The site on the ribonuclease VapC considered here posed a mixed chemical problem. Its helices presented aromatic and aliphatic side chains, while the adjoining loops offered backbone groups, an aspartate and a glutamine. A nanobody had to cover the nonpolar surface without burying polar groups that lacked a partner. All structures and effects on binding described here came from a prediction model, not from experiment.

Target sequence: MKYLLDVNVLVAWGWADHAEHDRVARWIGGVRRKGGTVLLTSAVPQLGFVRVSVQRTGGQVSPEAAGRVLAGMLRSLAGGHEFLPDDQEASQWPEWCQSAARTTDAHLIALAKAHGAELATLDQGIPGACVIP

Starting nanobody: QVQLQESGGGLVQAGGSLRLSCAASGRTDGIEVMAWFRQTPGKEREFVAAIRMSDGKALYADSVKGRLTISRGNAKNTVSLQMNVLKPDDTAVYYCAAFEIVGVIFSGYWGQGTQVTVSS

Structure prediction before any mutation:
């Protein structure tokens, strides 16, 4: 089973004080124990994590420092992670994507489906996504 | 566990000054950055100033440059925000924050906030 990790999952995972941190950490631990599961990240979710971490600290955490934290998080998956290059063009959109706020969601769903993966997210409003329990 | 205690808020006339203080207590050895944010009702919390605790390097939002100064306090793990030439637009709840890396991820801590009111 393959899961593409949404921006909100990476942020909740990478910040211990995030309200959903324990929920995401438990889910990641659970899927790692099952075996045969690959967790994917791609450029958009990774950049989102870096941007949020820089903004949340008022710029005192540099993009390089946030990137190193992200790399450490992914290394903790011990071979259970693969980087997925983003090969999806922004020229086609599903009918449910009717607002600017949904464009990233629609893009990541399309990327996940094109590669036999599900989008793992905390957002209950994304059609076809796997909402982390 | 880190706890933050703010002080120094209050009512001041436009053009006046206030000094906010924040002290971190608990397991403070890993705090790398302390910062001030502010929030007005109905808006998102906005960055004001941050200081790196190791060397005192400060960063400021453009809206407060030249008027507000963040500095490390005399006591360990304290910071202050000197607020000069205050404007009604500076009226907000000011929150102290502290940030660290614990293991391989970030951790942030936030105070309860202190009200600053600038009257015209």
């Amino acid at each position: 089973m393959k899961y593409l990790l949404d921006v909100n999952v990476l942020v909740a995972w990478g910040w211990a004080d995030h309200a959903e941190h324990d929920r995401v950490a438990r889910w990641i631990g659970g899927v790692r124990r099952k075996g045969g599961t690959v967790l994917l990240t791609s450029a958009v979710p990774q950049l989102g994590f870096v941007r949020v971490s820089v903004q949340r600290t008022g710029g005192q955490v540099s993009p390089e420092a946030a990137g190193r934290v992200l790399a450490g998080m992914l290394r903790s998956l011990a071979g259970g992670h693969e980087f997925l290059p983003d090969d999806q063009e922004a020229s086609q959109w599903p009918e449910w994507c009717q607002s600017a706020a949904r464009t990233t969601d629609a893009h990541l769903i399309a990327l996940a489906k094109a590669h036999g993966a599900e989008l793992a997210t905390l957002d209950q409003g994304i059609p076809g996504a796997c909402v982390i329990p | 566990q880190v706890q933050l205690q703010e002080s120094g808020g209050g009512l001041v006339q436009a053009g006046g000054s206030l000094r906010l203080s924040c002290a971190a207590s608990g397991r403070t050895d890993g705090i790398e950055v302390m910062a001030w944010f502010r929030q007005t009702p109905g808006k998102e919390r906005e960055f004001v100033a941050a200081i790196r605790m190791s060397d005192g390097k400060a960063l400021y939002a453009d809206s407060v440059k030249g008027r507000l100064t963040i500095s490390r306090g005399n006591a360990k793990n304290t910071v202050s925000l000197q607020m000069n030439v205050l404007k009604p637009d500076d009226t907000a709840v000011y929150y102290c924050a502290a940030f660290e890396i614990v293991g391989v991820i970030f951790s942030g801590y936030w105070g309860q906030g202190t009200q600053v009111t600038v009257s015209s």

Residues were numbered sequentially along each chain, without an antibody scheme. Substitutions were always in the nanobody, and each mutant was compared with the working design, the best found up to that point.

The first mutant, Ile101Met + Val104Glu, altered CDR3 residues that grazed target Val69 and, for Val104, Met73. It ranked lower. The complex could not be modelled with confidence, so a cost of placing charge beside nonpolar residues remained conjecture.

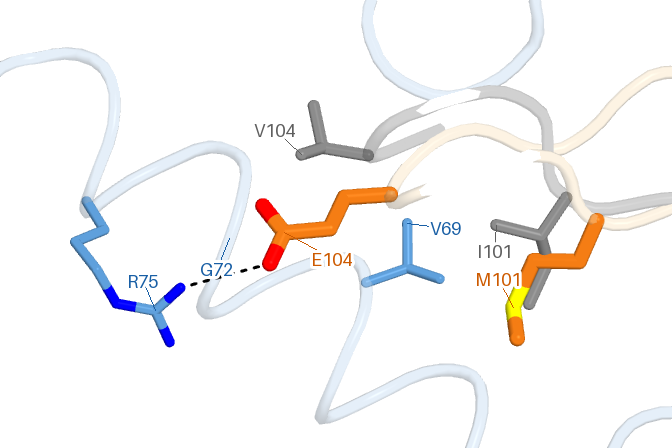
Ile101Met + Val104Glu near target Val69, Gly72 and Arg75, with old side chains gray, new ones orange and target residues blue. Only one of the repeated predictions is pictured each time, with dashes for its possible hydrogen bonds; the description keeps to bonds found in a majority of the models.

Phe99Tyr + Phe106Ile replaced two CDR3 rings. Phe99 had rested on target Trp15, Arg56 and Thr57. Phe106 had lain among target Trp15, Phe49, Ser53, Val61, Ala66 and Val69, its backbone hydrogen-bonded to those of Gly14 and Ala16. The predicted loss was large. No reliable pose emerged, though isoleucine might have filled this pocket poorly.

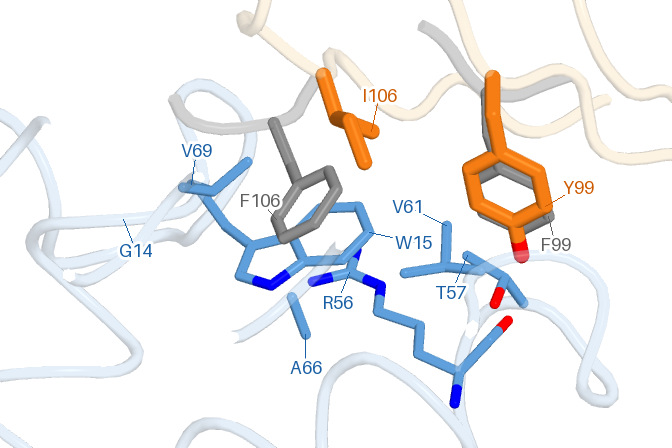
Phe99Tyr + Phe106Ile laid onto the earlier pose, with target Trp15, Arg56, Thr57, Val61 and Val69.

Phe106Tyr alone added only a hydroxyl to the ring in that pocket. The calculation disfavored it. Although the pose was uncertain, the result suggested that the largely nonpolar pocket lacked room or a partner for the hydroxyl.

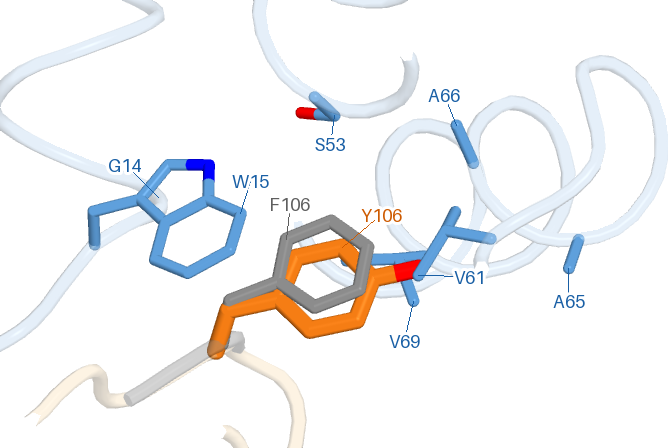
Phe106Tyr among target Trp15, Ser53, Val61, Ala66 and Val69.

Phe99Leu + Phe106Tyr combined that hydroxyl with removal of the ring lying on target Trp15, Arg56 and Thr57. Predicted affinity was much lower, again without a dependable pose. The drop exceeded that for Phe106Tyr alone, implying that leucine was a poor replacement at 99.

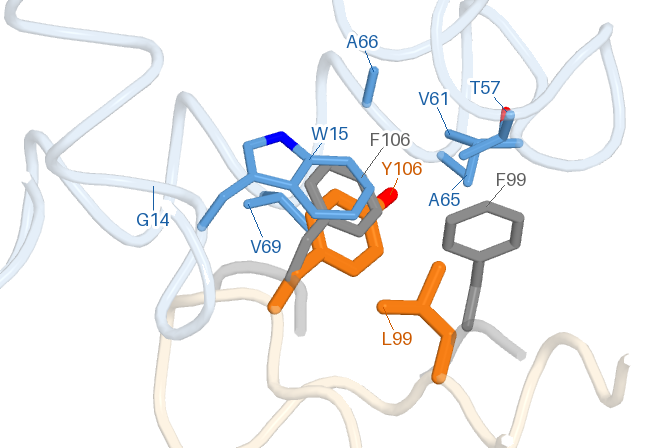
Phe99Leu + Phe106Tyr with target Trp15, Thr57, Val61 and Val69.

In CDR2, Leu59Ser shortened a side chain that had leaned on target Gly59 and Gln60. It brought a large predicted gain and became the working design. The serine hydrogen-bonded to target Gln60 and the backbone of Gly58, probably satisfying polar groups that leucine could only cover.

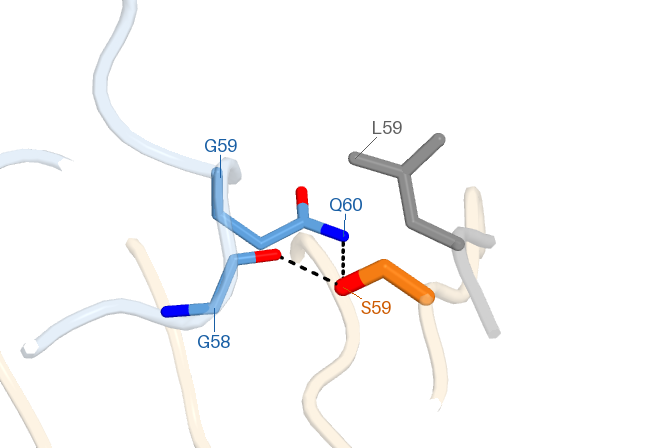
Leu59Ser beside target Gly58, Gly59 and Gln60.

Arg52Lys + Phe106Pro changed a CDR2 residue that brushed target Gln60, along with the pocket phenylalanine. This mutant ranked far lower, and its placement was unresolved. Proline lacks both an aromatic ring and a backbone NH, so it could plausibly have disrupted packing and backbone pairing together.

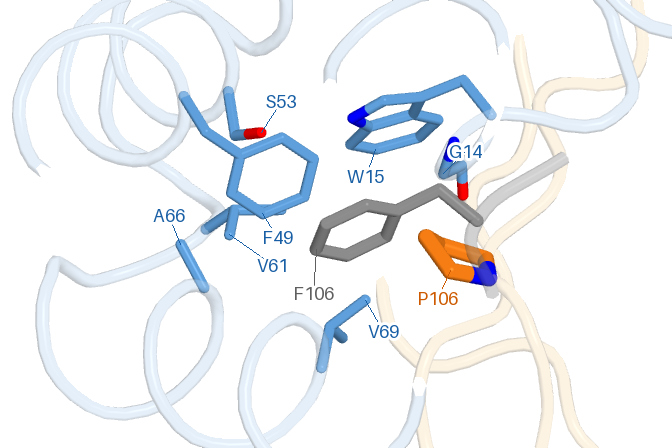
Phe106Pro among target Gly14, Trp15, Phe49, Val61 and Val69.

Ala50Ile + Gly108Gln enlarged two small residues: Ala50 in CDR2 had skimmed target Thr57 and Gln60, and the backbone of Gly108 in CDR3 had bonded to target Asp17. The pair was strongly disfavored. Crowding at either position was possible, but there was no trustworthy structure to show it.

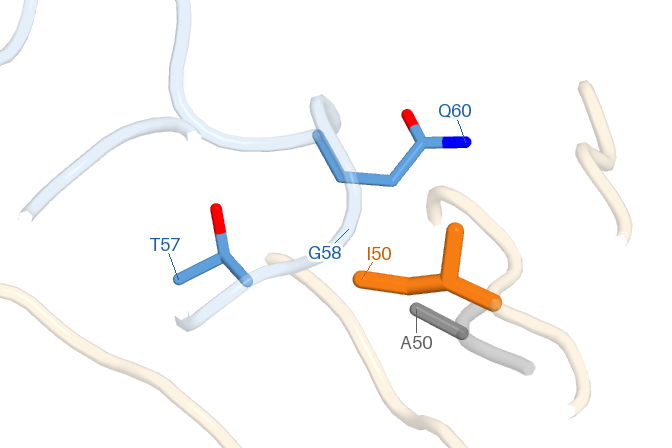
Ala50Ile beside target Thr57, Gly58 and Gln60.

Next came Val104Asn + Ile105Arg in CDR3. Val104 had lightly touched target Val69, Gly72 and Met73, while Ile105 had contacted Gly14, Ala16 and Met73. Predicted affinity rose, and both substitutions were carried forward. Asn104 lay against target Gly72 and hydrogen-bonded to its backbone; Arg105 did the same with Trp13 while retaining Gly14 and Met73. Either residue might have supplied the benefit.

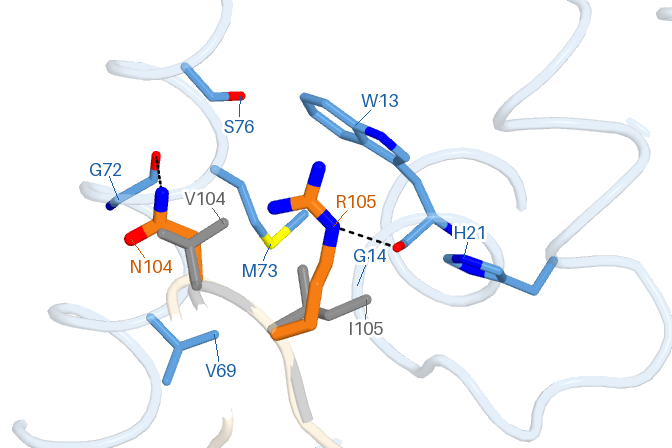
Val104Asn + Ile105Arg near target Trp13, Gly14, Gly72 and Met73.

Arg105Tyr exchanged the arginine just bonded to target Trp13 for an aromatic residue. The ranking was essentially unchanged, and arginine was retained. Tyrosine covered target Trp13, Gly14 and Met73 without the hydrogen bond, suggesting that reaching this surface mattered more than charge or the bond itself.

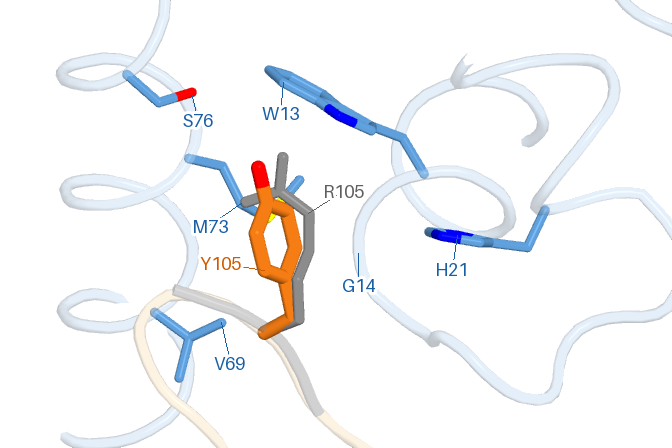
Arg105Tyr near target Trp13, Gly14, His21 and Met73.

Arg52Ser + Phe99His removed an arginine at the fringe of target Gln60 and changed the ring on Trp15 and Thr57. A large predicted loss followed. His99 kept those neighbors, the Ser52 backbone bonded to target Gln60, and Asn104 gained contact with target Met73. The contacts did not explain the loss, although histidine's polarity might have contributed.

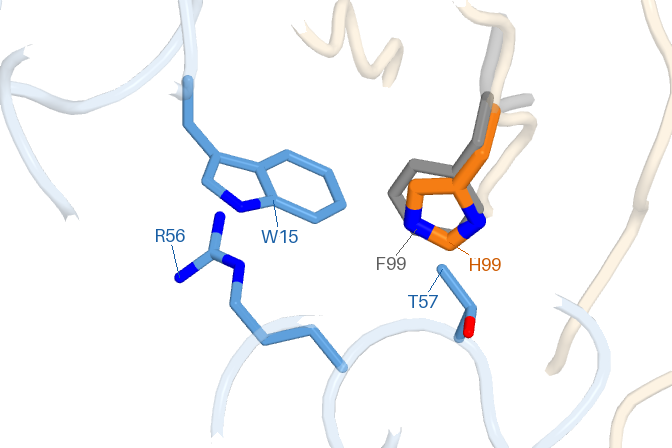
Phe99His beside target Trp15, Arg56 and Thr57.

In Ala50Val + Phe99Leu, the alanine had bonded through its backbone to target Gln60, and the phenylalanine had covered Trp15 and Thr57. The mutant fell far in the ranking. Val50 touched target Gln60 without the bond, and Leu99 reached only Trp15. Framework Phe47 and Ser59 lost their links to target Gly58, as did Gly108 to Asp17, suggesting a broadly shifted interface.

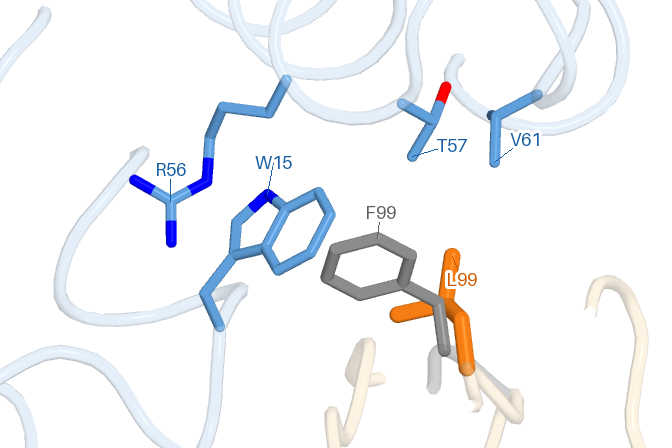
Phe99Leu with target Trp15, Arg56, Thr57 and Val61.

Lys57Ala + Ser107Tyr involved a CDR2 lysine whose backbone bonded to target Gln60 and a CDR3 serine that scarcely met Ala16 and Asp17. The calculation favored this mutant, which became the working design. Ala57 preserved the bond, which needed no long side chain, and Tyr107 settled against target Ala16. Contact with target Met73 passed from Arg105 to Asn104. The added aromatic surface might have helped, but neither substitution was tested alone.

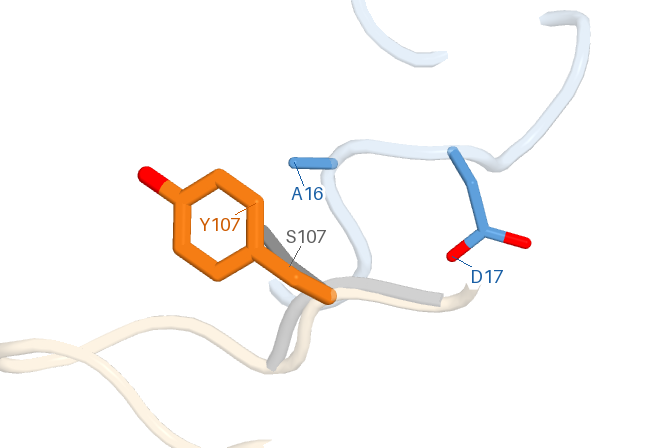
Ser107Tyr beside target Ala16 and Asp17.

Phe99Glu put a carboxylate in place of the ring on target Trp15 and Thr57. Predicted affinity dropped sharply. Glutamate kept only the Trp15 contact and formed no salt bridge with nearby target Arg56, consistent with a site that needed a broad nonpolar face.

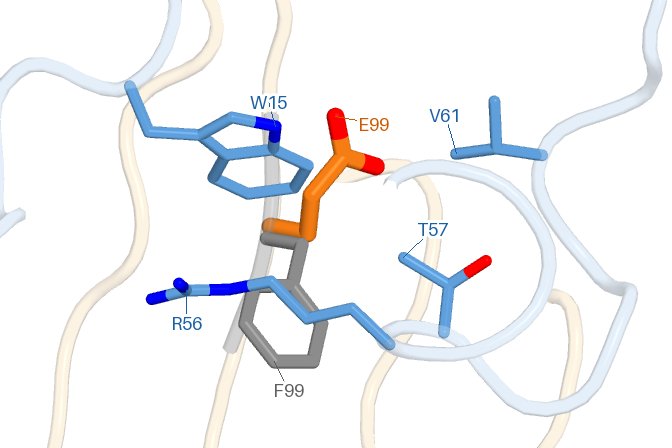
Phe99Glu near target Trp15, Arg56, Thr57 and Val61.

Ser59Phe + Ile101Met replaced the serine bonded to target Gly58 and Gln60 and an isoleucine now resting on Val69. The result was a large predicted loss. Met101 still met target Val69. Phe59 and Ala50 touched target Gln60, but the hydrogen bonds from positions 59 and 57 disappeared. As with the original leucine, a bulky nonpolar residue at 59 seemed ill suited to this loop.

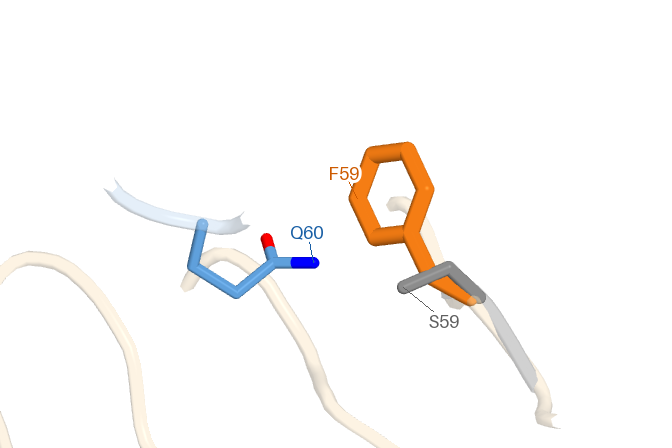
Ser59Phe beside target Gln60, with the old binder laid onto the new pose.

Tyr107Phe + Gly108Asn altered the ring on target Ala16 and the glycine bonded to Asp17. It ranked much lower. Phe107 stayed on target Ala16, whereas Asn108 contacted Trp15, and both position 108 and framework Trp110 lost hydrogen bonds to target Asp17. A side chain at 108 probably disturbed this arrangement, although the missing hydroxyl could also have mattered.

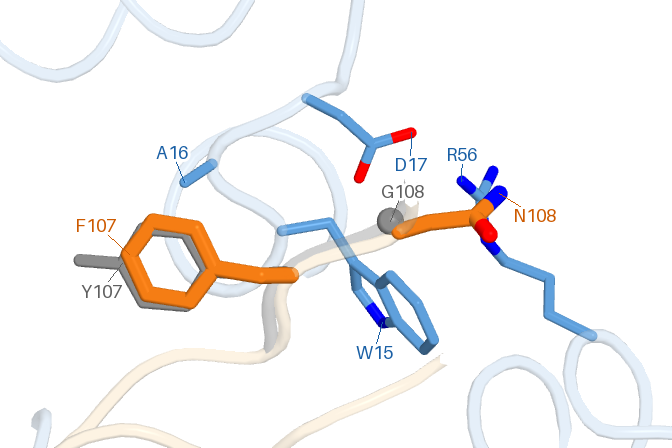
Tyr107Phe + Gly108Asn near target Trp15, Ala16, Asp17 and Arg56.

Glu32Leu + Ala58Thr changed a CDR1 residue with no persistent target contact and a CDR2 residue that just reached target Gln60. The pair gave a predicted gain and was kept. Neither position acquired contacts, but Arg52 now hydrogen-bonded to the backbone of target Gln60. The effect might therefore have been indirect, through the positioning of the nanobody's loops.

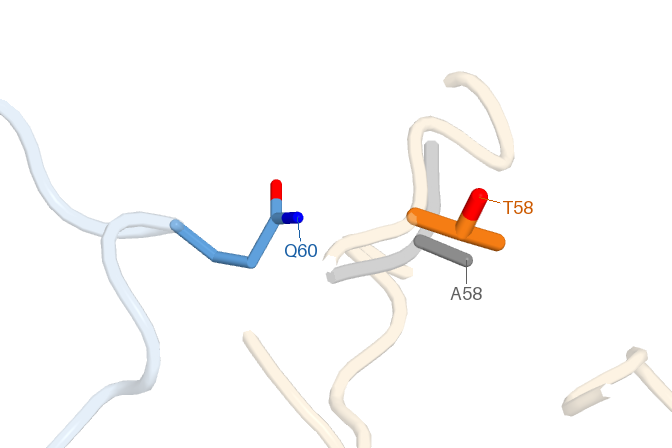
Ala58Thr beside target Gln60.

Val33Ile + Arg105Ile enlarged a CDR1 residue lying on target Gln60 and replaced the arginine on Trp13 and Gly14. The calculation strongly disfavored it. Ile33 extended to target Thr57, while Arg52 lost its hold on Gln60. Ile105 regained target Ala16 and Met73 but gave up Trp13, which arginine and tyrosine had both reached. Either disturbance could have been responsible.

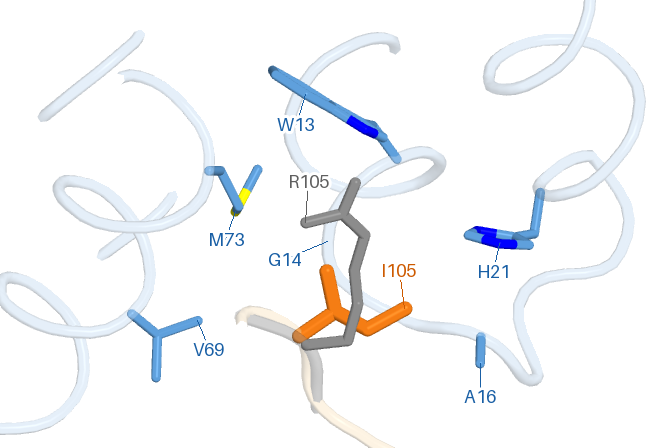
Arg105Ile near target Trp13, Gly14, Ala16 and Met73.

Ala50Leu + Phe99Tyr modified the alanine bordering target Thr57, Gly58 and Gln60 and the ring on Trp15 and Thr57. Predicted affinity was far lower. Leu50 pressed against the alanine's neighbors, and Tyr99 added a hydrogen bond to the backbone of target Arg56, yet Arg52 and Ala57 lost their bonds to target Gln60. The new contacts apparently did not compensate for disrupting that network.

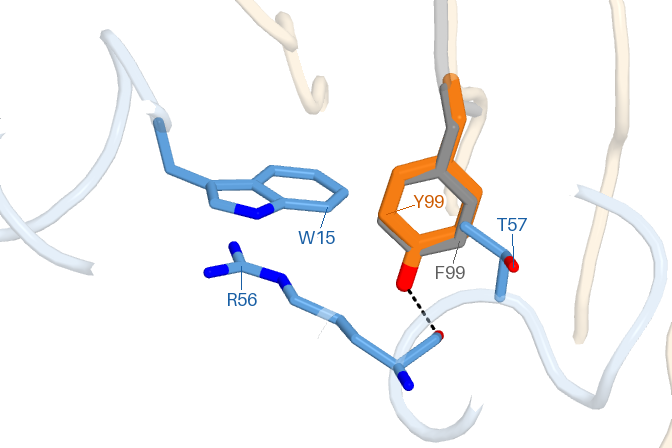
Phe99Tyr beside target Trp15, Arg56 and Thr57.

The best design overall carried Glu32Leu + Lys57Ala + Ala58Thr + Leu59Ser + Val104Asn + Ile105Arg + Ser107Tyr. It ranked far above the starting nanobody, and its interface was modelled with confidence.

Final nanobody: QVQLQESGGGLVQAGGSLRLSCAASGRTDGILVMAWFRQTPGKEREFVAAIRMSDGATSYADSVKGRLTISRGNAKNTVSLQMNVLKPDDTAVYYCAAFEIVGNRFYGYWGQGTQVTVSS

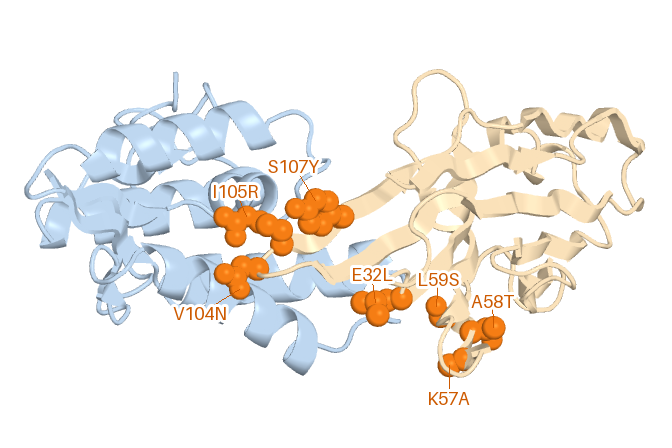
The final complex, with the target pale blue, the binder pale orange and side chains that differ from the start as orange spheres.

Taken together, the predictions favored a nonpolar center with hydrogen bonds around it. In CDR3, they favored Phe106 in the pocket lined by target Trp15, Phe49 and Val61, its backbone paired with target Gly14 and Ala16, and Phe99 over target Trp15 and Thr57. Position 105 suited a large side chain reaching target Trp13, either arginine or tyrosine. Asn104 against target Gly72 and Tyr107 against Ala16 belonged to favored pairs, while Gly108 and Trp110 bonded to target Asp17. In CDR2, the clearest preference was for a small hydrogen-bonding serine at 59, which joined Arg52 and the backbone of residue 57 around target Gln60. The changes to avoid, by these calculations, were replacing either phenylalanine and putting nonpolar bulk at 59. Enlarging Ala50 or Gly108 also appeared unfavorable, though this was seen only alongside other substitutions.